The target is a MarR-family DNA-binding transcriptional regulator from Pseudomonadota: MRDPDQSVGFLVNDVARLLRRNFNRRAQELGLSLAQWQALAYLSRQEGVNQVTLAESLEVQPMTLARLIDRLQEAGLVARRPDLDDRRAFRLYLTAAAQPLLDRMWALATETREEAMAGMRDRTKQVLIDALRHMKRNLIEVESEGDSIGRRPEKAFSDAAERS

The starting design is an 84-residue minibinder: GVIVVRSKDEDGNIYIGVFFRTKEGPYAILFHFDAKDLSSPKVAVFLGDKIRRVKLDKPVTPDNAIDTVKDILKQLGVDDVKLN

Folding the sequences together gives this model.
């Protein structure tokens, strides 16, 4: 068996899982459920999303999300607005009343990242960020090339997959 | 301890979040003060999945909101509050 601690894939997956776990531990101090703060965090980055897309992104059942959004709207934290392109759909937005929660969430996220990178030199942190950006760009490009070739057979990928 | 976060929007509305812990767990209390009436805020209390609306019996202003936290929790049946 190859050494998992020398695999970029295993390391990235483990670090991402640990970051989420440690943030979730801190987020218990918010007085909100995991689903509630995750919805607020998502909306802070992607305002105007509909409930179906949000449910998929949070990996929760549509009915569960609908009830959560109703409660957040009743608390004045979320507003539904008509979708100009679909008169029966609503887009979700944060209200200004959510700002104290968002500010607290950002503070906890910062603490989590600082904890994870404690003891790293600033140069090392920057190298890490640049490397991860490079990997992301390559993976996005591979995905785009597959789409832009007009569904050409991915024979090279098929040959690799036949080792299964 | 108790953590307080304040914000104000372009219309003059004031939003105060108070975060603290009790024997029953962590709480967040959000006050929303309409600029037109800074003495009658909308109040929501968060405990996990539960969100409780609170109607206040007396005026609450941005300046005294933190002092009303114990009264709010008492109204909800939470009597053992330790605030710093």
């Amino acid at each position: 068996m190859r050494d998992p601690d020398q695999s970029v894939g295993f390391l990235v997956n483990d670090v991402a899982r640990l970051l989420r776990r440690n943030f979730n531990r801190r987020a218990q101090e918010l007085g909100l459920s995991l689903a509630q703060w995750q919805a607020l965090a998502y909306l802070s980055r992607q305002e105007g999303v509909n409930q179906v897309t949000l449910a998929e992104s949070l990996e929760v059942q549509p009915m569960t999300l609908a009830r959560l959004i109703d409660r957040l709207q009743e608390a004045g934290l979320v507003a539904r607005r008509p979708d100009l392109d679909d008169r029966r759909a609503f887009r979700l937005y944060l209200t200004a009343a959510a700002q104290p929660l968002l500010d607290r969430m950002w503070a906890l996220a910062t603490e989590t990242r600082e904890e994870a990178m404690a003891g790293m030199r600033d140069r090392t942190k920057q190298v890490l960020i640049d490397a991860l950006r490079h990997m992301k760009r390559n993976l996005i490009e591979v995905e785009s090339e597959g789409d832009s070739i007009g569904r050409r057979p991915e024979k090279a990928f098929s040959d690799a997959a036949e080792r299964s | 301890g108790v953590i307080v976060v304040r914000s104000k929007d372009e219309d003059g509305n004031i939003y105060i979040g108070v975060f603290f812990r009790t024997k029953e767990g962590p709480y967040a209390i959000l006050f929303h003060f309409d600029a037109k009436d800074l003495s009658s805020p909308k109040v929501a209390v968060f405990l996990g999945d539960k969100i409780r609306r609170v109607k206040l019996d007396k005026p609450v202003t941005p300046d005294n909101a933190i002092d009303t936290v114990k009264d709010i929790l008492k109204q909800l049946g939470v009597d053992d509050v330790k605030l710093n």

The binder lays its strands across a largely helical site. Target residues A96 to R104 form one side, R71 to L77 another, and E29 to S33 run from a helix into a loop that offers backbone hydrogen bonds. All structures and binding outcomes here are computed, not measured.

## Design 1: S7H

Predicted binding for the S7H variant is stronger than for the starting design. On the binder's first strand, serine and histidine both lie against target Q99. The larger ring may cover that surface more fully, although it finds no new partner in this model. This design becomes the incumbent.

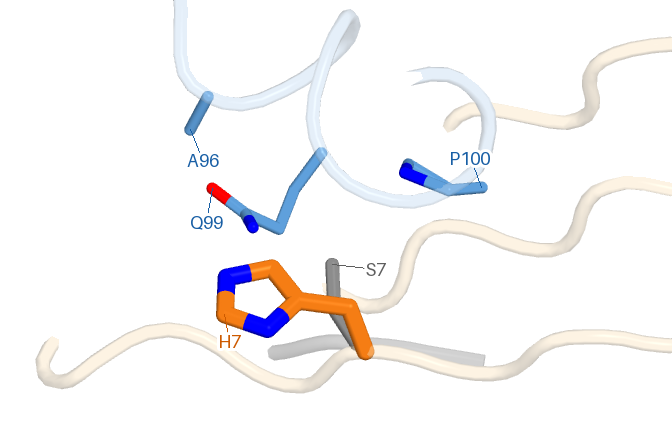
S7H beside target A96, Q99 and P100, with the old side chain gray, the new one orange and target residues blue. In every panel, a dashed line is a polar contact in that particular model; only those that persist from model to model count as bonds in the text.

## Design 2: H32Q

If the binder acquires H32Q, the complex is expected to be more stable. The histidine, on strand 3, has no lasting contact with the target, whereas glutamine hydrogen-bonds to the backbone of target A75 and rests against A97. Binder L30 also trades target L101 for A97. The flexible amide probably helps by reaching a backbone group that the ring does not. H32Q is carried forward.

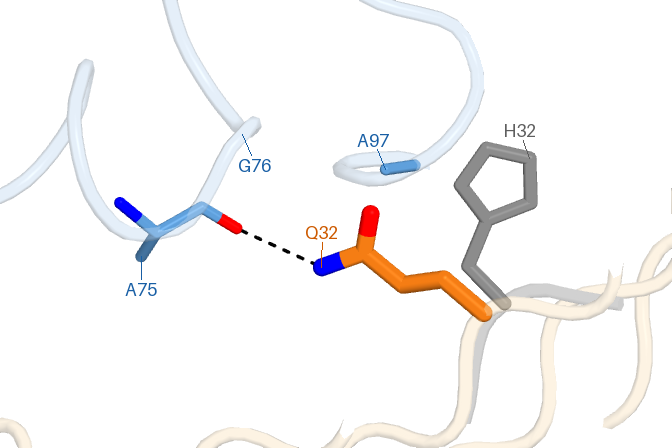
H32Q with target A75, G76 and A97.

## Design 3: I3E

Compared with the incumbent, I3E produces about the same predicted binding. Both side chains sit against target R104 from strand 1. Glutamate could in principle pair with the arginine, but no salt bridge appears, and I3 stays.

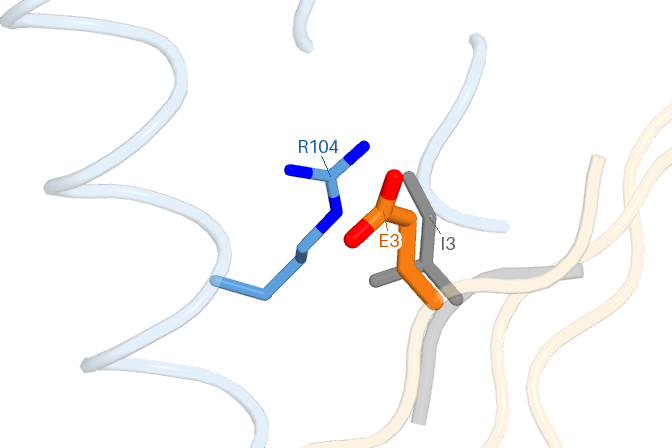
I3E next to target R104.

## Design 4: R53F

With R53F, modelled binding goes up. In the incumbent, this strand 5 arginine hydrogen-bonds to the backbone of target E74 and A75 and leans on A75. Phenylalanine gives up those bonds and lies across both residues.

Binder K42 now bonds to the E74 backbone and contacts A75, while the backbone of binder I51 gains a hydrogen bond to target R71. Binder L47 loses its backbone bond to target G31. The ring seems to suit this helix end, with neighbours taking over the polar contacts. R53F joins the incumbent.

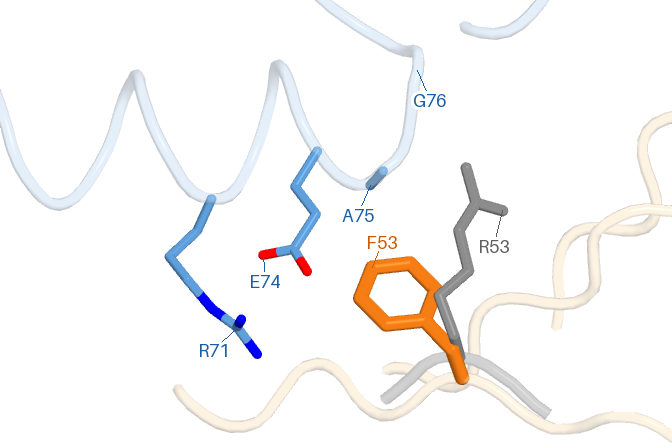
R53F among target R71, E74, A75 and G76.

## Design 5: I3V

For I3V, the prediction is no real difference. Valine meets target R104 as isoleucine does, suggesting that the extra carbon adds little. The incumbent stands.

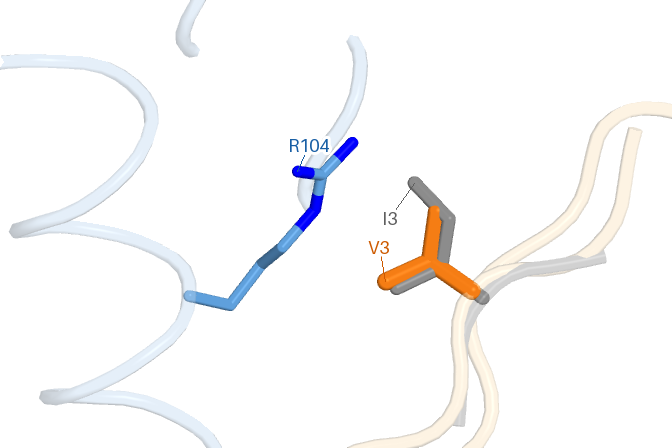
I3V beside target R104.

## Design 6: K50D

When K50D is modelled, the stability of the complex is essentially unaffected. The strand 5 lysine makes no persistent target contact, and aspartate only grazes target R71. The position is probably too peripheral for a charge reversal to matter, and K50 remains.

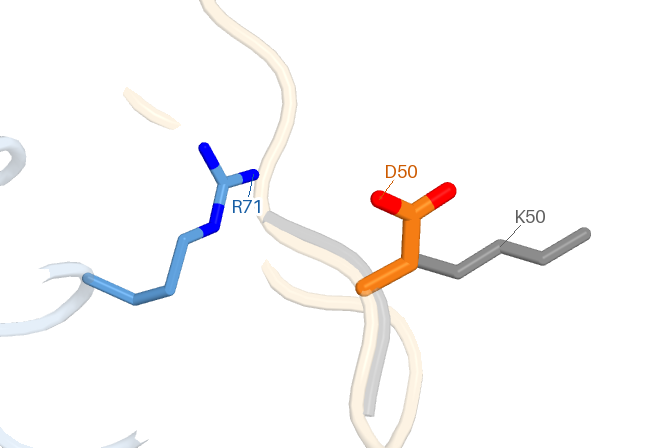
K50D near target R71.

## Design 7: Y15L

Computed binding for the Y15L variant is weaker than for the incumbent. From strand 2, leucine still reaches the tyrosine's partners, target A96, A97 and P100. However, binder H7 loses target P100, and binder L30 loses A97. The broad aromatic side chain may seat this helix against several binder residues in a way that leucine cannot. Y15 is retained.

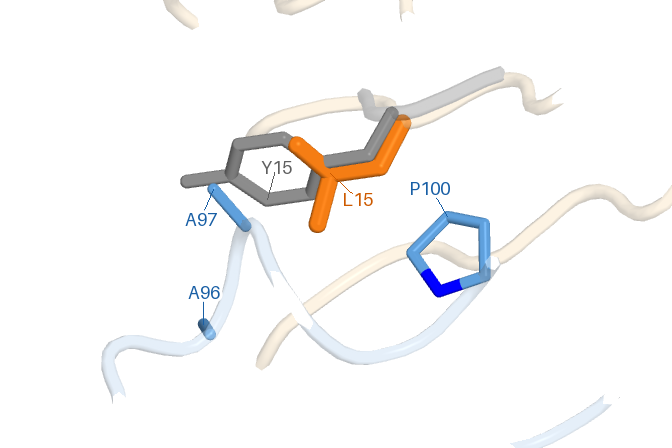
Y15L against target A96, A97 and P100.

## Design 8: G48N

Should the binder take on G48N, the complex is predicted to be about as stable as before. This loop residue bonds through its backbone to the backbone of target G31 and S33, and asparagine preserves that pairing. The mutation is not adopted.

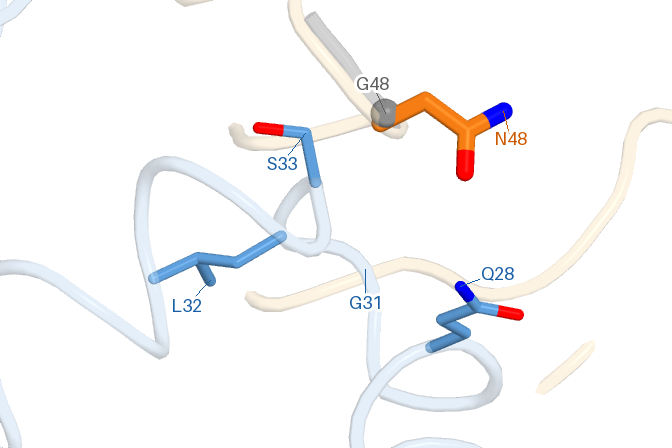
G48N with target Q28, G31, L32 and S33.

## Design 9: F53K

Set against the incumbent, F53K gives looser predicted binding. Where phenylalanine covers target E74 and A75, lysine merely brushes E74. Binder K42 loses its hold on both, and the backbone bond from binder I51 to target R71 disappears. These contacts arrived with the ring and leave with it, which suggests that F53 supports its neighbours. It stays.

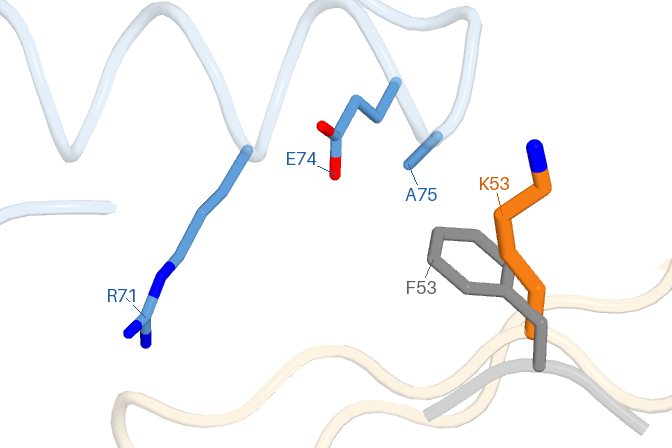
F53K beside target R71, E74 and A75.

## Design 10: G48S

With G48S, computed binding stays put. Serine keeps the main-chain bonds to target G31 and S33, as asparagine does, so the pairing does not appear to require glycine. The incumbent is unchanged.

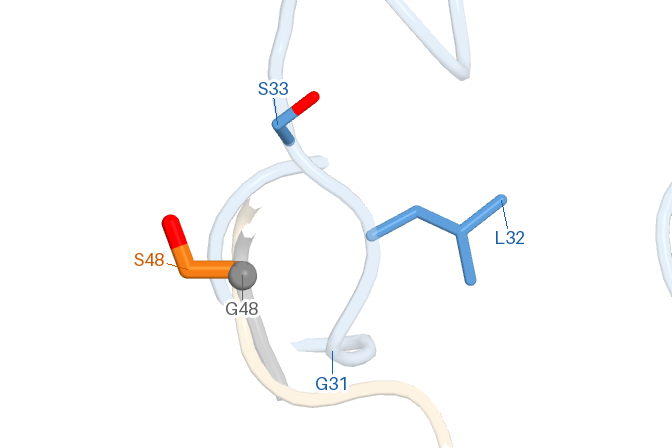
G48S alongside target G31, L32 and S33.

## Design 11: L47E

The predicted call on L47E is no difference. On strand 4, leucine and glutamate alike make only glancing contact with target G31, which offers no charge for the acid to pair with. L47 remains.

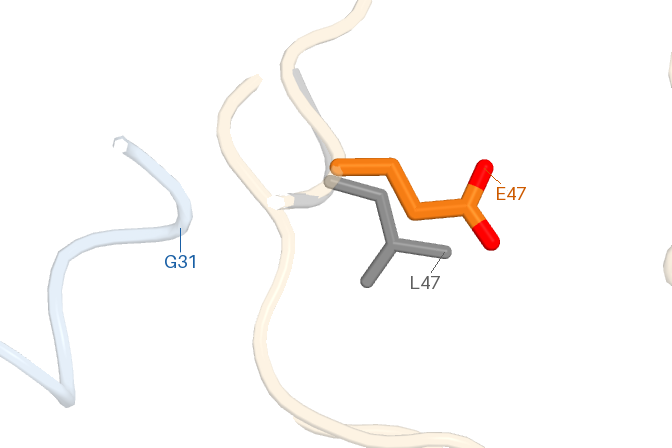
L47E near target G31.

## Design 12: H7Y

Modelling H7Y leaves the complex about equally stable. In the incumbent, histidine contacts target Q99 and P100; tyrosine keeps both and adds A96. Either ring apparently covers enough of this helix, and the wider reach brings no clear gain. H7 is kept.

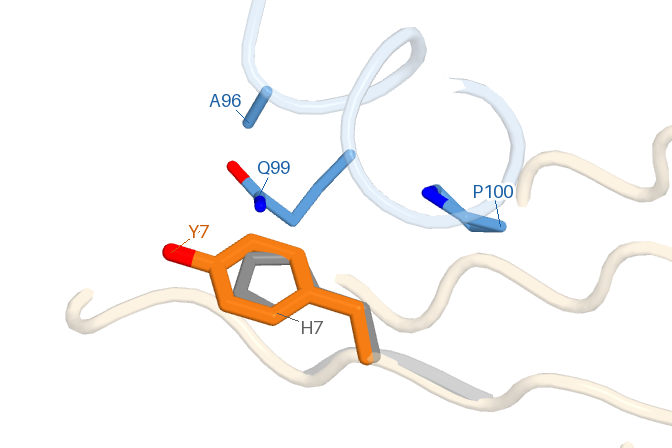
H7Y with target A96, Q99 and P100.

## Design 13: P26T

Predicted binding for the P26T variant is level with the incumbent. On strand 3, threonine rests on target E29 and G31 just as proline does, so the rigid ring seems dispensable for this contact. P26 stays.

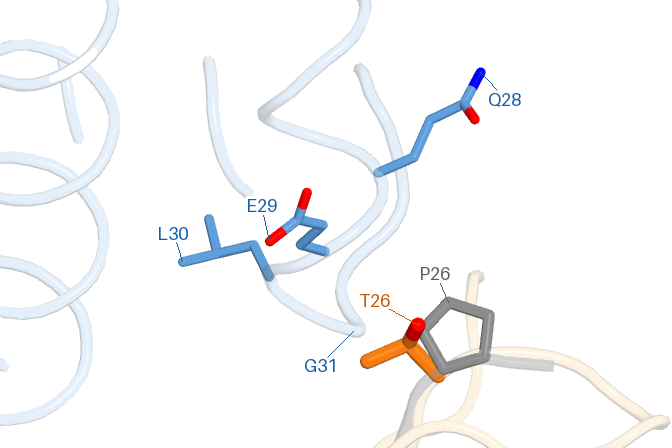
P26T beside target Q28, E29, L30 and G31.

## Design 14: L47W

If the binder acquires L47W, the complex is expected to be roughly as stable as before. Leucine's marginal contact with target G31 becomes a hydrogen bond between the backbones. The indole itself finds no partner, which may be why its bulk earns nothing. The incumbent stands.

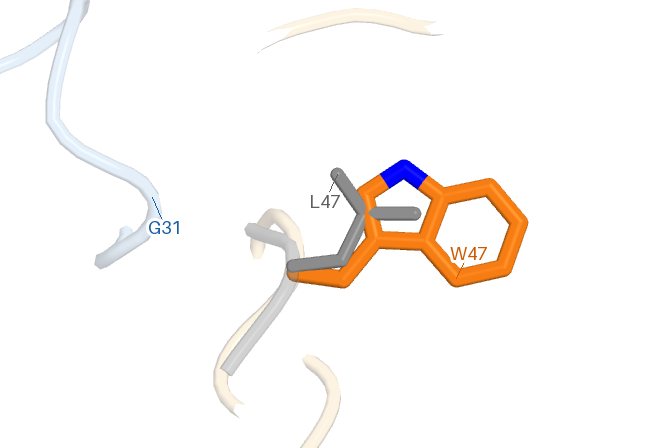
L47W next to target G31.

## Design 15: I51A

Relative to the incumbent, I51A produces looser modelled binding. The strand 5 isoleucine lies against target R71 and bonds to it through its backbone, while alanine holds no consistent contact. Binder L30 also loses target A97 and P100, and binder F46 loses target L77. Losses this widespread suggest that the isoleucine's bulk helps position the whole sheet. I51 is retained.

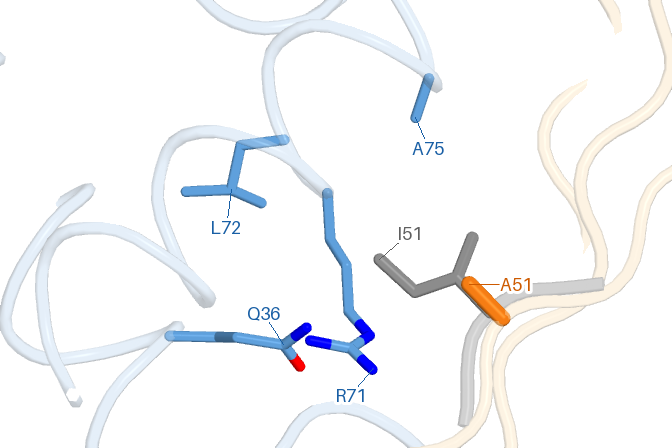
I51A among target Q36, R71, L72 and A75.

## Design 16: L47Y

With L47Y, predicted binding holds steady. Like tryptophan, tyrosine turns a faint contact with target G31 into a backbone hydrogen bond. That bond again appears insufficient to improve the design, and L47 stays.

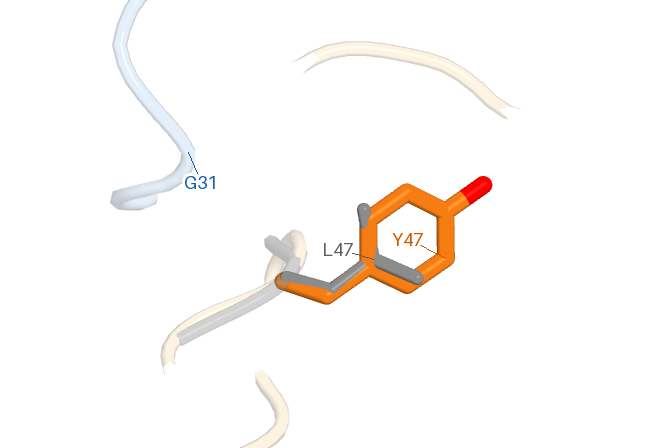
L47Y beside target G31.

## Design 17: I3Y

For I3Y, the computed verdict is no appreciable difference. Tyrosine lies against target R104, as isoleucine, valine and glutamate do. Aromatic rings can stack favorably on arginine, but no such benefit is evident here, and the mutation is left out.

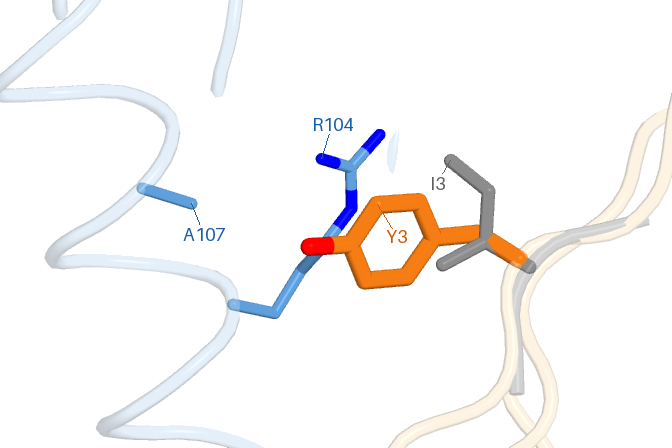
I3Y with target R104 and A107.

## The resulting design

The best design carries S7H, H32Q and R53F. It is predicted to be far better than the start, and its interface is modelled with confidence.

Its sequence is: GVIVVRHKDEDGNIYIGVFFRTKEGPYAILFQFDAKDLSSPKVAVFLGDKIRFVKLDKPVTPDNAIDTVKDILKQLGVDDVKLN

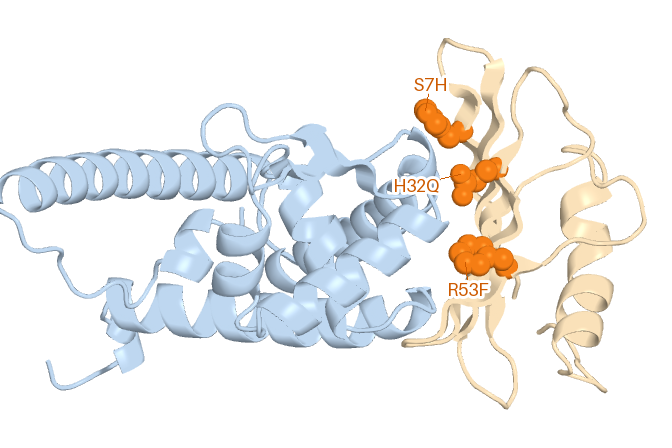
The whole final complex, with the target pale blue, the binder pale orange and the side chains changed by S7H, H32Q and R53F as orange spheres.

## What this target wants

Along target R71 to A75, the predictions favor substantial nonpolar side chains supported by hydrogen bonds. Phenylalanine at binder position 53 does better than arginine or lysine, and isoleucine at 51 does better than alanine. Binder Q32 and K42 bond to the target backbone at the helix end, although K42 is untested by mutation.

Along target A96 to P100, they favor rings: tyrosine over leucine at binder position 15, and histidine or tyrosine at 7. Binder F19, L30 and F46 supply further nonpolar contact, and binder R21 forms a salt bridge with target E29, but their importance is inferred from the structures alone.

At target G31 and S33, the modelled backbone pairing holds with glycine, asparagine or serine at binder position 48. The substitutions tried at binder positions 3, 26, 47 and 50 make little difference, including acids placed near target arginines. The predictions favor preserving the packing at 15, 51 and 53, and argue against shrinking Y15 or I51 or replacing F53 with a flexible, positively charged side chain.